A binder for this site has to satisfy several kinds of chemistry at once: aromatic rings that favor burial, acidic side chains that need water or a polar partner, and a loop lined with amide groups. The target is a secreted protein from Actinokineospora, possibly a single domain of it, and the binder is a nanobody.

Target sequence: MAPASATTLVIPCTPDPANNRWSCTNRPNTEIIDDHVTVGHLQRSRNYFFCRQDGDGPLGTHWIYTRADNGNYGFARGNDVFETDGLPDC

Starting nanobody: QVQLVESGGGLVQAGGSLKVSCAASGRTIGILTMAWFRQAPGKEREFVSGINKDGNTYYADSVKGRFTISRDNTKNTVSLQMDSLKPEDTAVYYCAATYINLVGKYLEDQFAYWGQGTQVTVSS

Folding the sequences together gives this model.
């Protein structure tokens, strides 16, 4: 049964404690941003993430720190990375 | 974007002392974890010392008791005071920074911003 199992196809963030990082699922082609500028993308849907930074303001926006495919560091939008409650605060 | 510029390297006799400094720009260092790494010729770059956003300090075993990391938020600098220097401490010392608030191991691939390095040479 395909569609209901799609939510079970989202593997939760898995810790990699030896490297202080988490393997998490993200949207394909997730945009990575630093200082309001796109610095790279994550084309694959399973990547490593380091920490979560909650935003200010009424919407409670959060950002997930990572390294893009091109090697640049930056933040993914919280809505692009799934099941991140277990990540440490930045 | 964060830019890091190291200074204070030089030649010193074994048993001597030297202080290297790292000036940061683009962001205040109060929101960053700062670290020193070093690389001797022909060797891999290795962790030396770090100071996280909470002010907690960390040291590689080879430098504990001899090196002291500190930061000055007013000058936006981080410094490494190196005492009882040995020829084995000869290396290029790199300042590095990350947004991750590290509370344990300091791994090279967690650091986004790197300085150009400053040479420290310890003669016998």
């Amino acid at each position: 049964m395909a569609p209901a199992s799609a939510t079970t196809l989202v593997i939760p963030c898995t810790p990699d404690p030896a490297n202080n990082r988490w393997s998490c699922t993200n949207r394909p082609n997730t945009e990575i941003i630093d200082d309001h500028v796109t610095v790279g993308h994550l084309q694959r849907s399973r990547n490593y993430f380091f920490c979560r930074q909650d935003g200010d303001g009424p919407l409670g926006t959060h950002w997930i720190y990572t390294r893009a495919d091109n090697g640049n560091y930056g933040f993914a939008r919280g809505n692009d990375v799934f099941e991140t409650d277990g990540l440490p605060d930045c | 974007q964060v830019q890091l510029v190291e200074s204070g390297g030089g030649l010193v006799q074994a048993g001597g002392s030297l202080k290297v400094s790292c000036a940061a720009s683009g962001r205040t260092i109060g929101i960053l974890t700062m670290a020193w790494f070093r690389q001797a010729p022909g060797k891999e770059r290795e962790f030396v010392s770090g100071i996280n956003k909470d002010g907690n300090t960390y040291y590689a075993d080879s430098v504990k008791g001899r090196f002291t990391i500190s930061r000055d938020n007013t000058k936006n600098t981080v410094s490494l005071q190196m005492d009882s220097l040995k020829p084995e401490d000869t290396a290029v010392y790199y300042c590095a920074a990350t947004y991750i608030n590290l509370v344990g191991k300091y791994l090279e691939d967690q650091f986004a911003y790197w300085g150009q390095g400053t040479q420290v040479t310890v003669s016998s």

Residues are numbered sequentially along each chain, not by an antibody scheme. All structures and outcomes here are computed from models of the interface, not measured. Each variant is compared with the working design, the best so far.

Problem: In the binder's CDR3, leucine 107 rests against target Asn19, while glutamine 110 hydrogen-bonds to the backbone of target Asn19 and Asn20. What follows from leucine 107 to glutamine with glutamine 110 to valine?

Solution: Predicted affinity is essentially unchanged, so the working design stays. Both new residues make only glancing contact, but binder Leu102 now meets target Asn20, perhaps compensating.

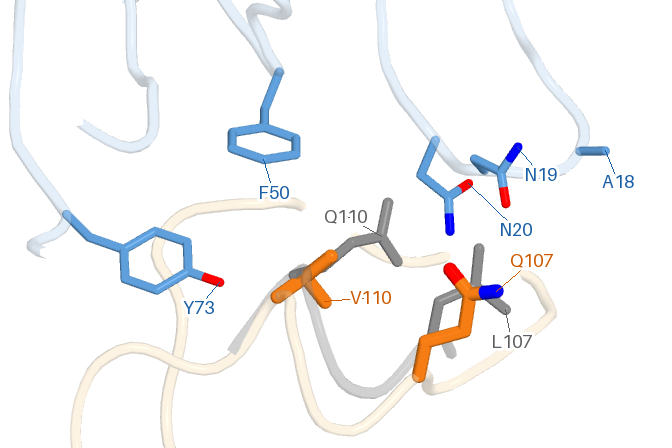
Leucine 107 to glutamine and glutamine 110 to valine near target Asn19, Asn20, Phe50 and Tyr73, with old side chains gray, new ones orange and target residues blue. The close-ups each come from a single predicted structure, whose polar contacts are dashed; the text follows the consensus of the predictions, so the two can differ.

Problem: The binder's CDR1 forms a salt bridge to target Asp35. What happens on changing the residue responsible, arginine 27, to glycine?

Solution: The mutation is predicted to impair binding, and no reliable pose emerges. Glycine removes the side chain and may also loosen the loop.

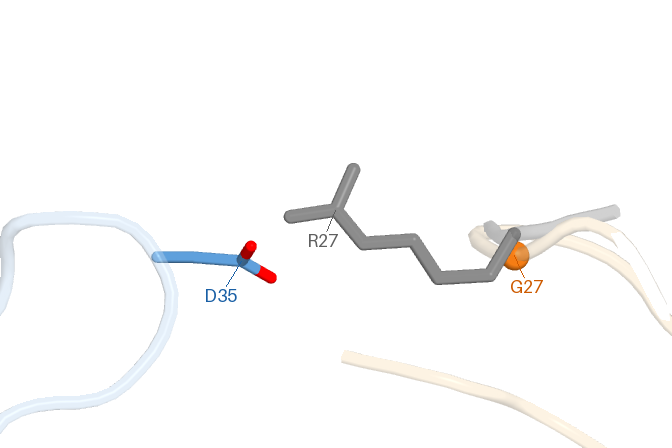
Arginine 27 to glycine, overlaid on the earlier pose near target Asp35.

Problem: Lysine 105 in CDR3 only grazes target Ala18. How does lysine 105 to leucine fare?

Solution: The calculation is indifferent. Leucine makes the same faint contact, probably burying too little to matter.

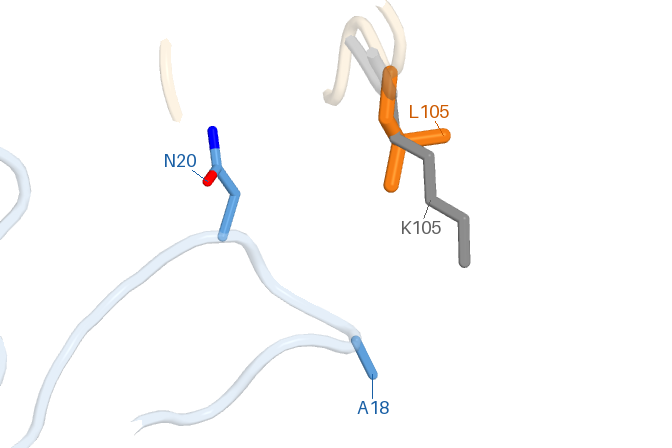
Lysine 105 to leucine beside target Ala18 and Asn20.

Problem: What does arginine 27 to methionine do, putting a long, neutral chain in place of target Asp35's salt-bridge partner?

Solution: Predicted affinity holds, and the working design stays. The pose shifts: Met27 brushes target Gln53 and binder Gln1 loses Asp35, while binder Asp109 pairs with target Arg67. This and other new CDR3 contacts may offset the losses.

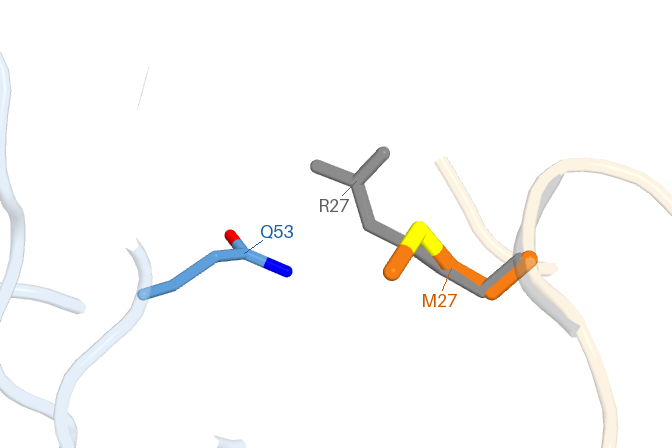
Arginine 27 to methionine near target Gln53, with the old binder overlaid on the new pose.

Problem: Alanine 112 in CDR3 lies against target Tyr73. What comes of alanine 112 to tryptophan?

Solution: It is computed to be unfavorable, with no dependable pose. The indole ring may be too large for a space that a methyl group fills.

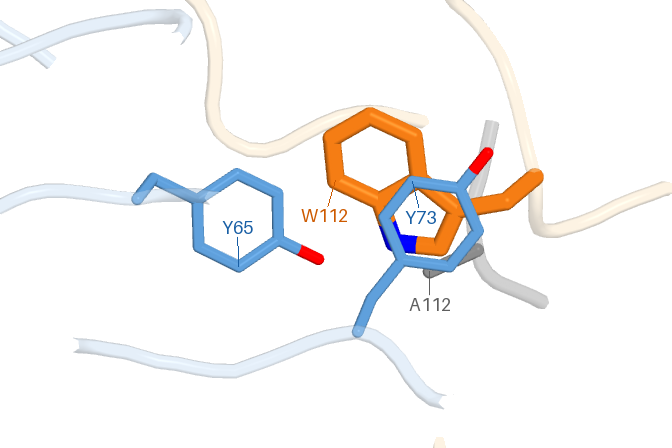
Alanine 112 to tryptophan near target Tyr65 and Tyr73.

Problem: Binder Lys105 skims target Ala18, and binder Tyr113 hydrogen-bonds to target Asp34. What if lysine 105 to phenylalanine accompanies tyrosine 113 to phenylalanine?

Solution: Predicted affinity decreases, and the pose is uncertain. The missing hydroxyl or the added bulk could be responsible.

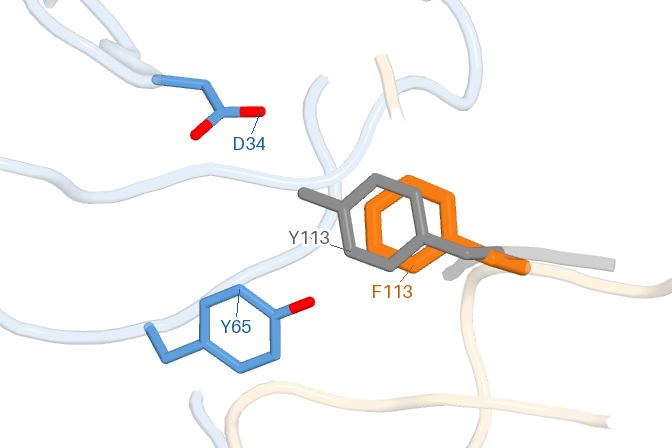
Tyrosine 113 to phenylalanine near target Asp34 and Tyr65.

Problem: Aspartate 109 in CDR3 makes a backbone hydrogen bond to target Tyr73. What is the effect of aspartate 109 to serine?

Solution: Predicted binding is about the same, and Asp109 stays. Serine keeps the bond, as expected for a main-chain contact.

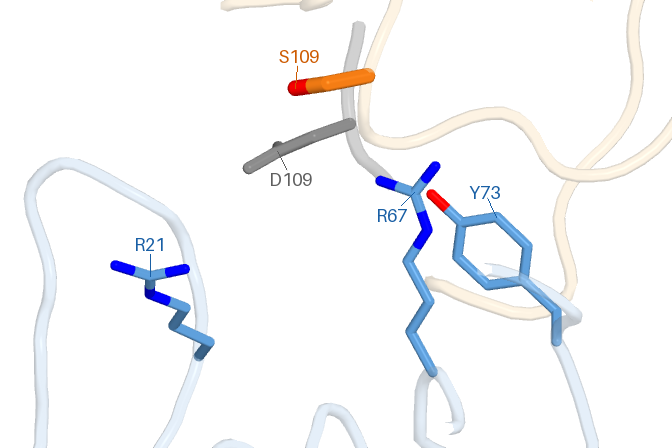
Aspartate 109 to serine near target Arg21, Arg67 and Tyr73.

Problem: Lysine 53 in CDR2 hydrogen-bonds to the backbone of target Cys90, and phenylalanine 111 in CDR3 lightly touches target Tyr73. How do lysine 53 to arginine and phenylalanine 111 to methionine fare together?

Solution: The calculation disfavors them and cannot place the binder confidently. Arginine may fit poorly, or the lost ring may have supported CDR3; the pairing leaves this open.

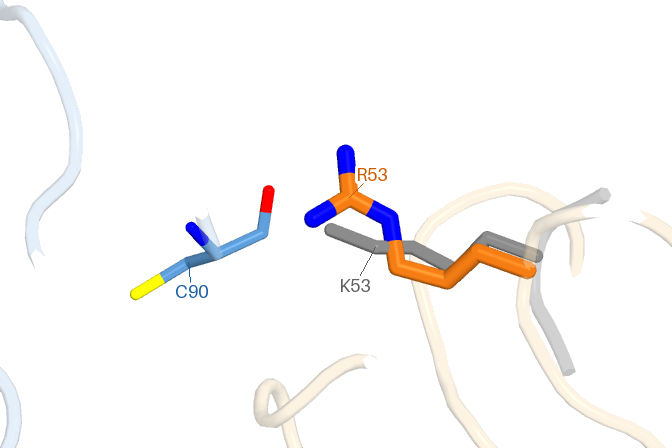
Lysine 53 to arginine beside target Cys90.

Problem: Tyrosine 99 in CDR3 packs against target Tyr65 and Phe75, and binder Lys105 sits at the edge of target Ala18. What results from tyrosine 99 to arginine with lysine 105 to proline?

Solution: Predicted affinity increases, and this becomes the working design. Arg99 lies on the same rings, Pro105 skirts target Pro17, Ala18 and Asn20, and binder Arg27 gains a salt bridge to target Asp34. Arginine's flat cation suits aromatic faces and proline may stiffen the loop, but neither can be credited alone.

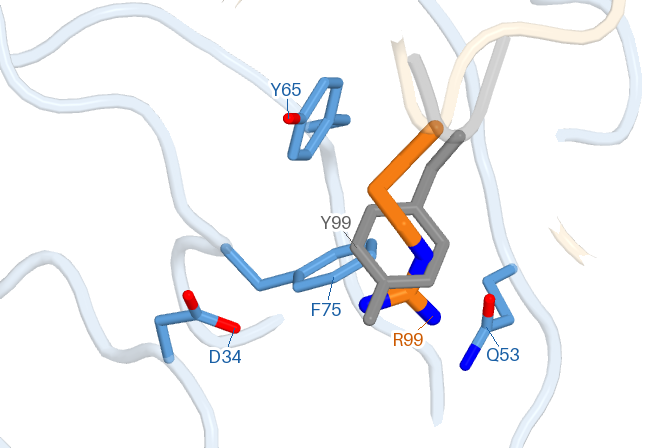
Tyrosine 99 to arginine among target Asp34, Gln53, Tyr65 and Phe75.

Problem: Binder Gln110 hydrogen-bonds to the backbone of target Asn19 and Asn20. What does shortening it, glutamine 110 to asparagine, do?

Solution: The mutation is predicted to improve binding greatly and is carried forward. Asn110 bonds to the Asn19 backbone and to Asn20 itself, while binder Leu102 settles against Asn20. The shorter amide probably lets the loops fit more closely.

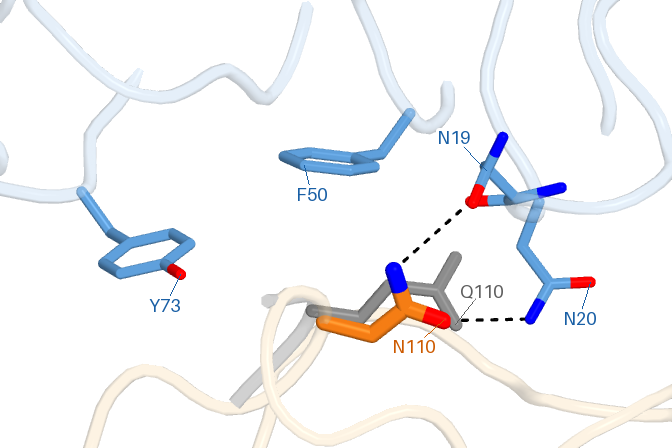
Glutamine 110 to asparagine near target Asn19, Asn20, Phe50 and Tyr73.

Problem: Binder Arg99 now hydrogen-bonds to target Gln53 besides covering target Tyr65 and Phe75. What happens with the reversal, arginine 99 to tyrosine?

Solution: Predicted affinity hardly moves, and Arg99 stays. Tyrosine keeps the packing, though the Gln53 bond and binder Arg27's bridge to target Asp34 disappear. Covering the rings seems to matter more than charge.

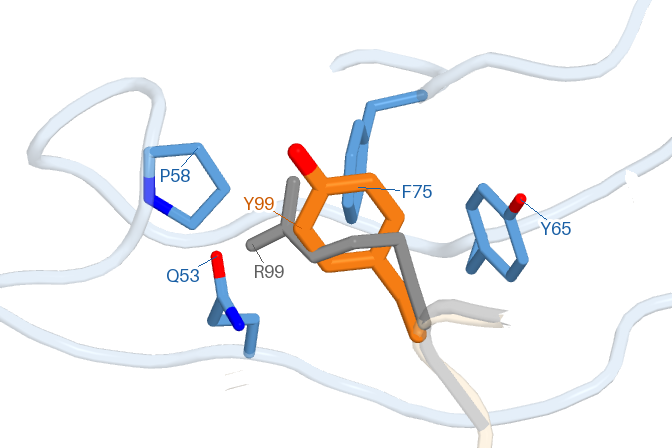
Arginine 99 to tyrosine near target Gln53, Tyr65 and Phe75.

Problem: Binder Pro105 now makes a backbone hydrogen bond to target Asn20. How does proline 105 to alanine compare?

Solution: The calculation finds little difference, so proline remains. Alanine preserves the bond, suggesting the ring is dispensable here.

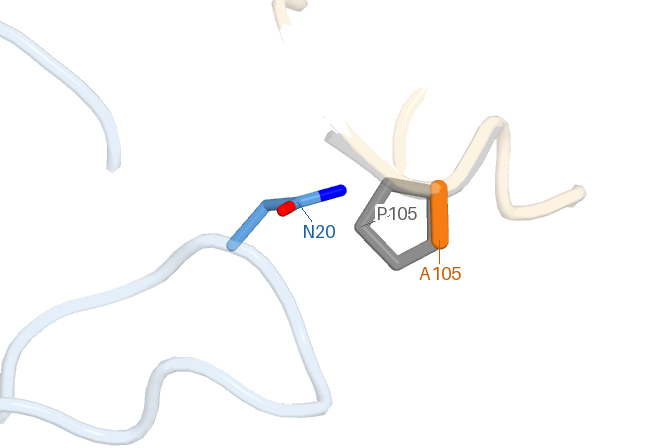
Proline 105 to alanine beside target Asn20.

Problem: Threonine 98 in CDR3 has only marginal contact with target Tyr65. What follows from threonine 98 to glycine?

Solution: Predicted affinity decreases sharply. Gly98 has no stable target contact, and binder Arg99 loses target Gln53. New salt bridges, from Arg99 to target Asp34 and binder Asp109 to target Arg67, do not compensate. Threonine may brace the base of the loop.

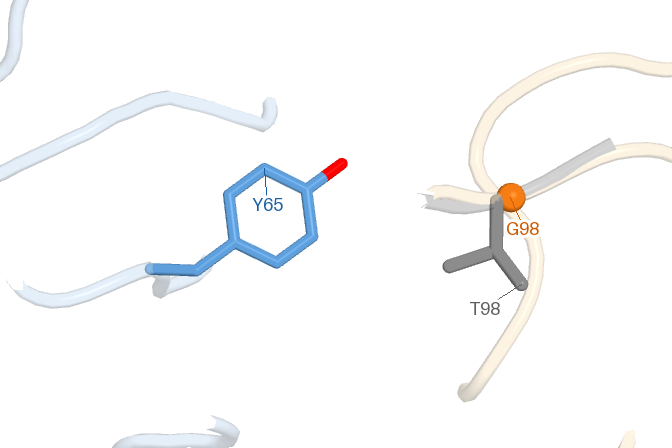
Threonine 98 to glycine near target Tyr65.

Problem: Binder Leu107 packs against target Asn19. What does leucine 107 to asparagine, similar in size but polar, do?

Solution: It is computed to be strongly unfavorable. Asn107 scarcely reaches Asn19, and hydrogen bonds vanish from binder Pro105 to target Asn20 and binder Tyr113 to target Asp34. The loop may be disturbed, though polarity alone is a doubtful cause, since glutamine was tolerated alongside Val110.

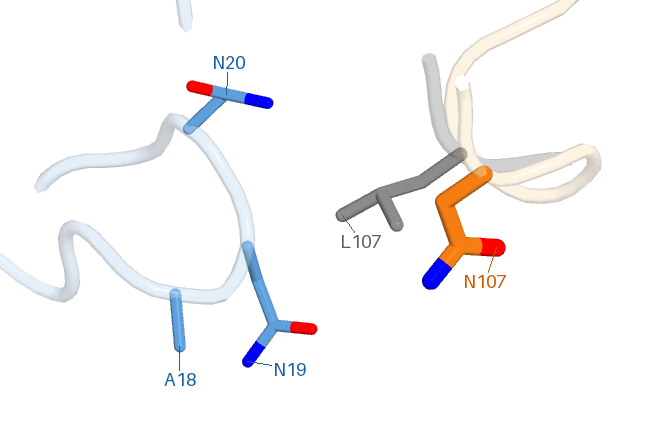
Leucine 107 to asparagine near target Ala18, Asn19 and Asn20.

Problem: Threonine 28 in CDR1 has no lasting target contact, whereas binder Asn110 bonds to target Asn19 and Asn20. What about threonine 28 to serine with asparagine 110 to glutamine?

Solution: The pair is predicted to impair binding severely. Ser28 stays clear of the target. Gln110 bonds to the Asn20 backbone and leans on target Phe50, while binder Leu102 loses Asn20. The earlier single mutation at 110 makes glutamine the likelier cause.

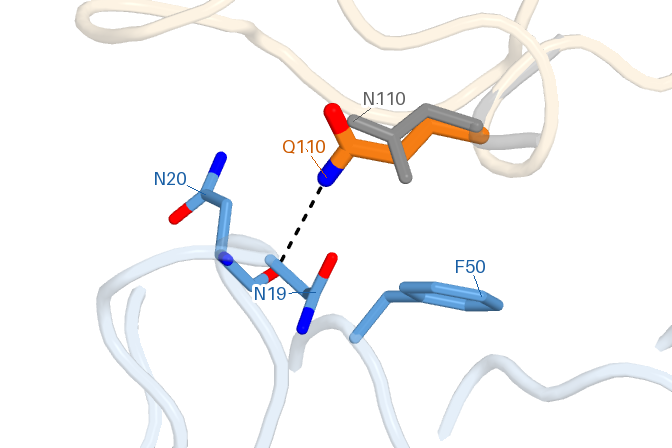
Asparagine 110 to glutamine near target Asn19, Asn20 and Phe50.

Problem: Binder Arg27 bridges target Asp34 and Asp35, and binder Phe111 brushes target Tyr73. What comes of arginine 27 to valine with phenylalanine 111 to glutamate?

Solution: The calculation strongly disfavors them and yields no trustworthy pose. Valine cannot form salt bridges, and glutamate puts charge where a ring may support the loop; either could contribute.

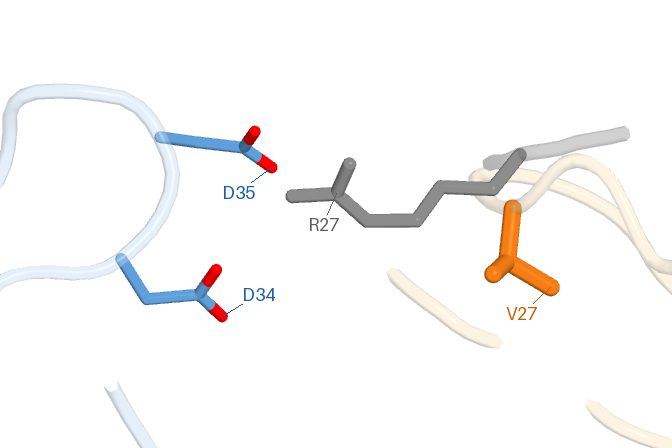
Arginine 27 to valine, overlaid on the earlier pose near target Asp34 and Asp35.

Problem: With binder Leu107 resting on target Asn19, how does the smaller, still nonpolar leucine 107 to valine fare?

Solution: Predicted affinity increases, giving a new working design. Val107 only grazes target Ala18, Asn19 and Asn20, and binder Tyr113 loses its bond to target Asp34. The contacts do not explain the gain.

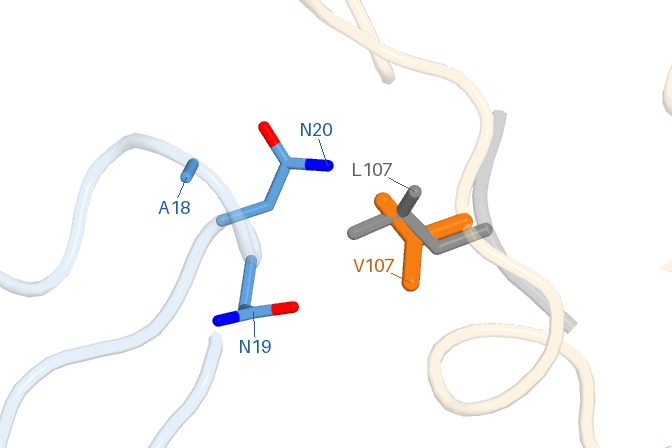
Leucine 107 to valine near target Ala18, Asn19 and Asn20.

Problem: Binder Thr98 sits just within reach of target Tyr65. What does threonine 98 to lysine do?

Solution: It is computed to be highly unfavorable, leaving the pose unresolved. Together with the glycine variant, this suggests that threonine's compact, branched shape supports CDR3.

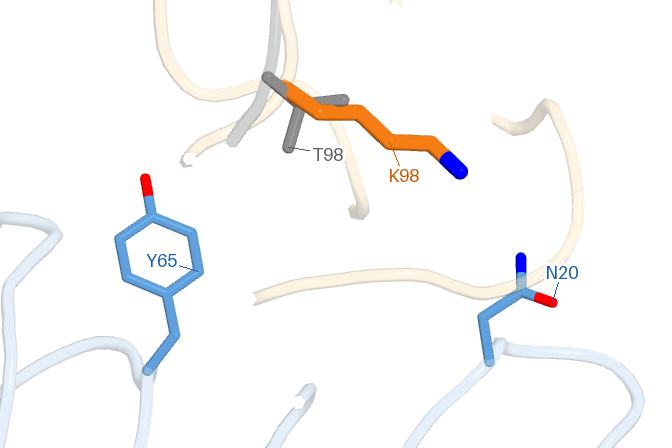
Threonine 98 to lysine, overlaid on the earlier pose near target Asn20 and Tyr65.

The best design overall carries tyrosine 99 to arginine, lysine 105 to proline, leucine 107 to valine and glutamine 110 to asparagine. Its modelled interface is confident, and its predicted binding is far better than the start's.

Final sequence: QVQLVESGGGLVQAGGSLKVSCAASGRTIGILTMAWFRQAPGKEREFVSGINKDGNTYYADSVKGRFTISRDNTKNTVSLQMDSLKPEDTAVYYCAATRINLVGPYVEDNFAYWGQGTQVTVSS

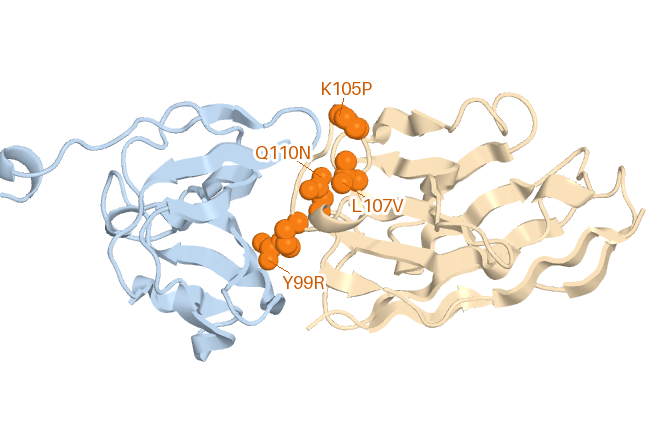
The final complex, with the target pale blue, the binder pale orange and side chains that differ from the start as orange spheres.

For this target, the predictions favor a short amide at binder position 110 facing target Asn19 and Asn20, with binder Leu102 alongside and valine at 107. The target's aromatic patch takes arginine or tyrosine at 99 over Tyr65 and Phe75, isoleucine at 100 against Phe50 and Tyr65, and small alanine at 112 against Tyr73. Binder Arg27 pairs with target Asp34 and Asp35, although methionine is tolerated in a shifted pose, and binder Lys53 holds target Cys90. Positions 105 and 109 bond through their backbones and allow some variation.

The predictions argue against glycine at 27, tryptophan at 112, asparagine at 107, and glycine or lysine in place of Thr98, however slight its target contact. Changes to Lys53, Phe111 and Tyr113 merit caution, though they are disfavored only in pairs of mutations.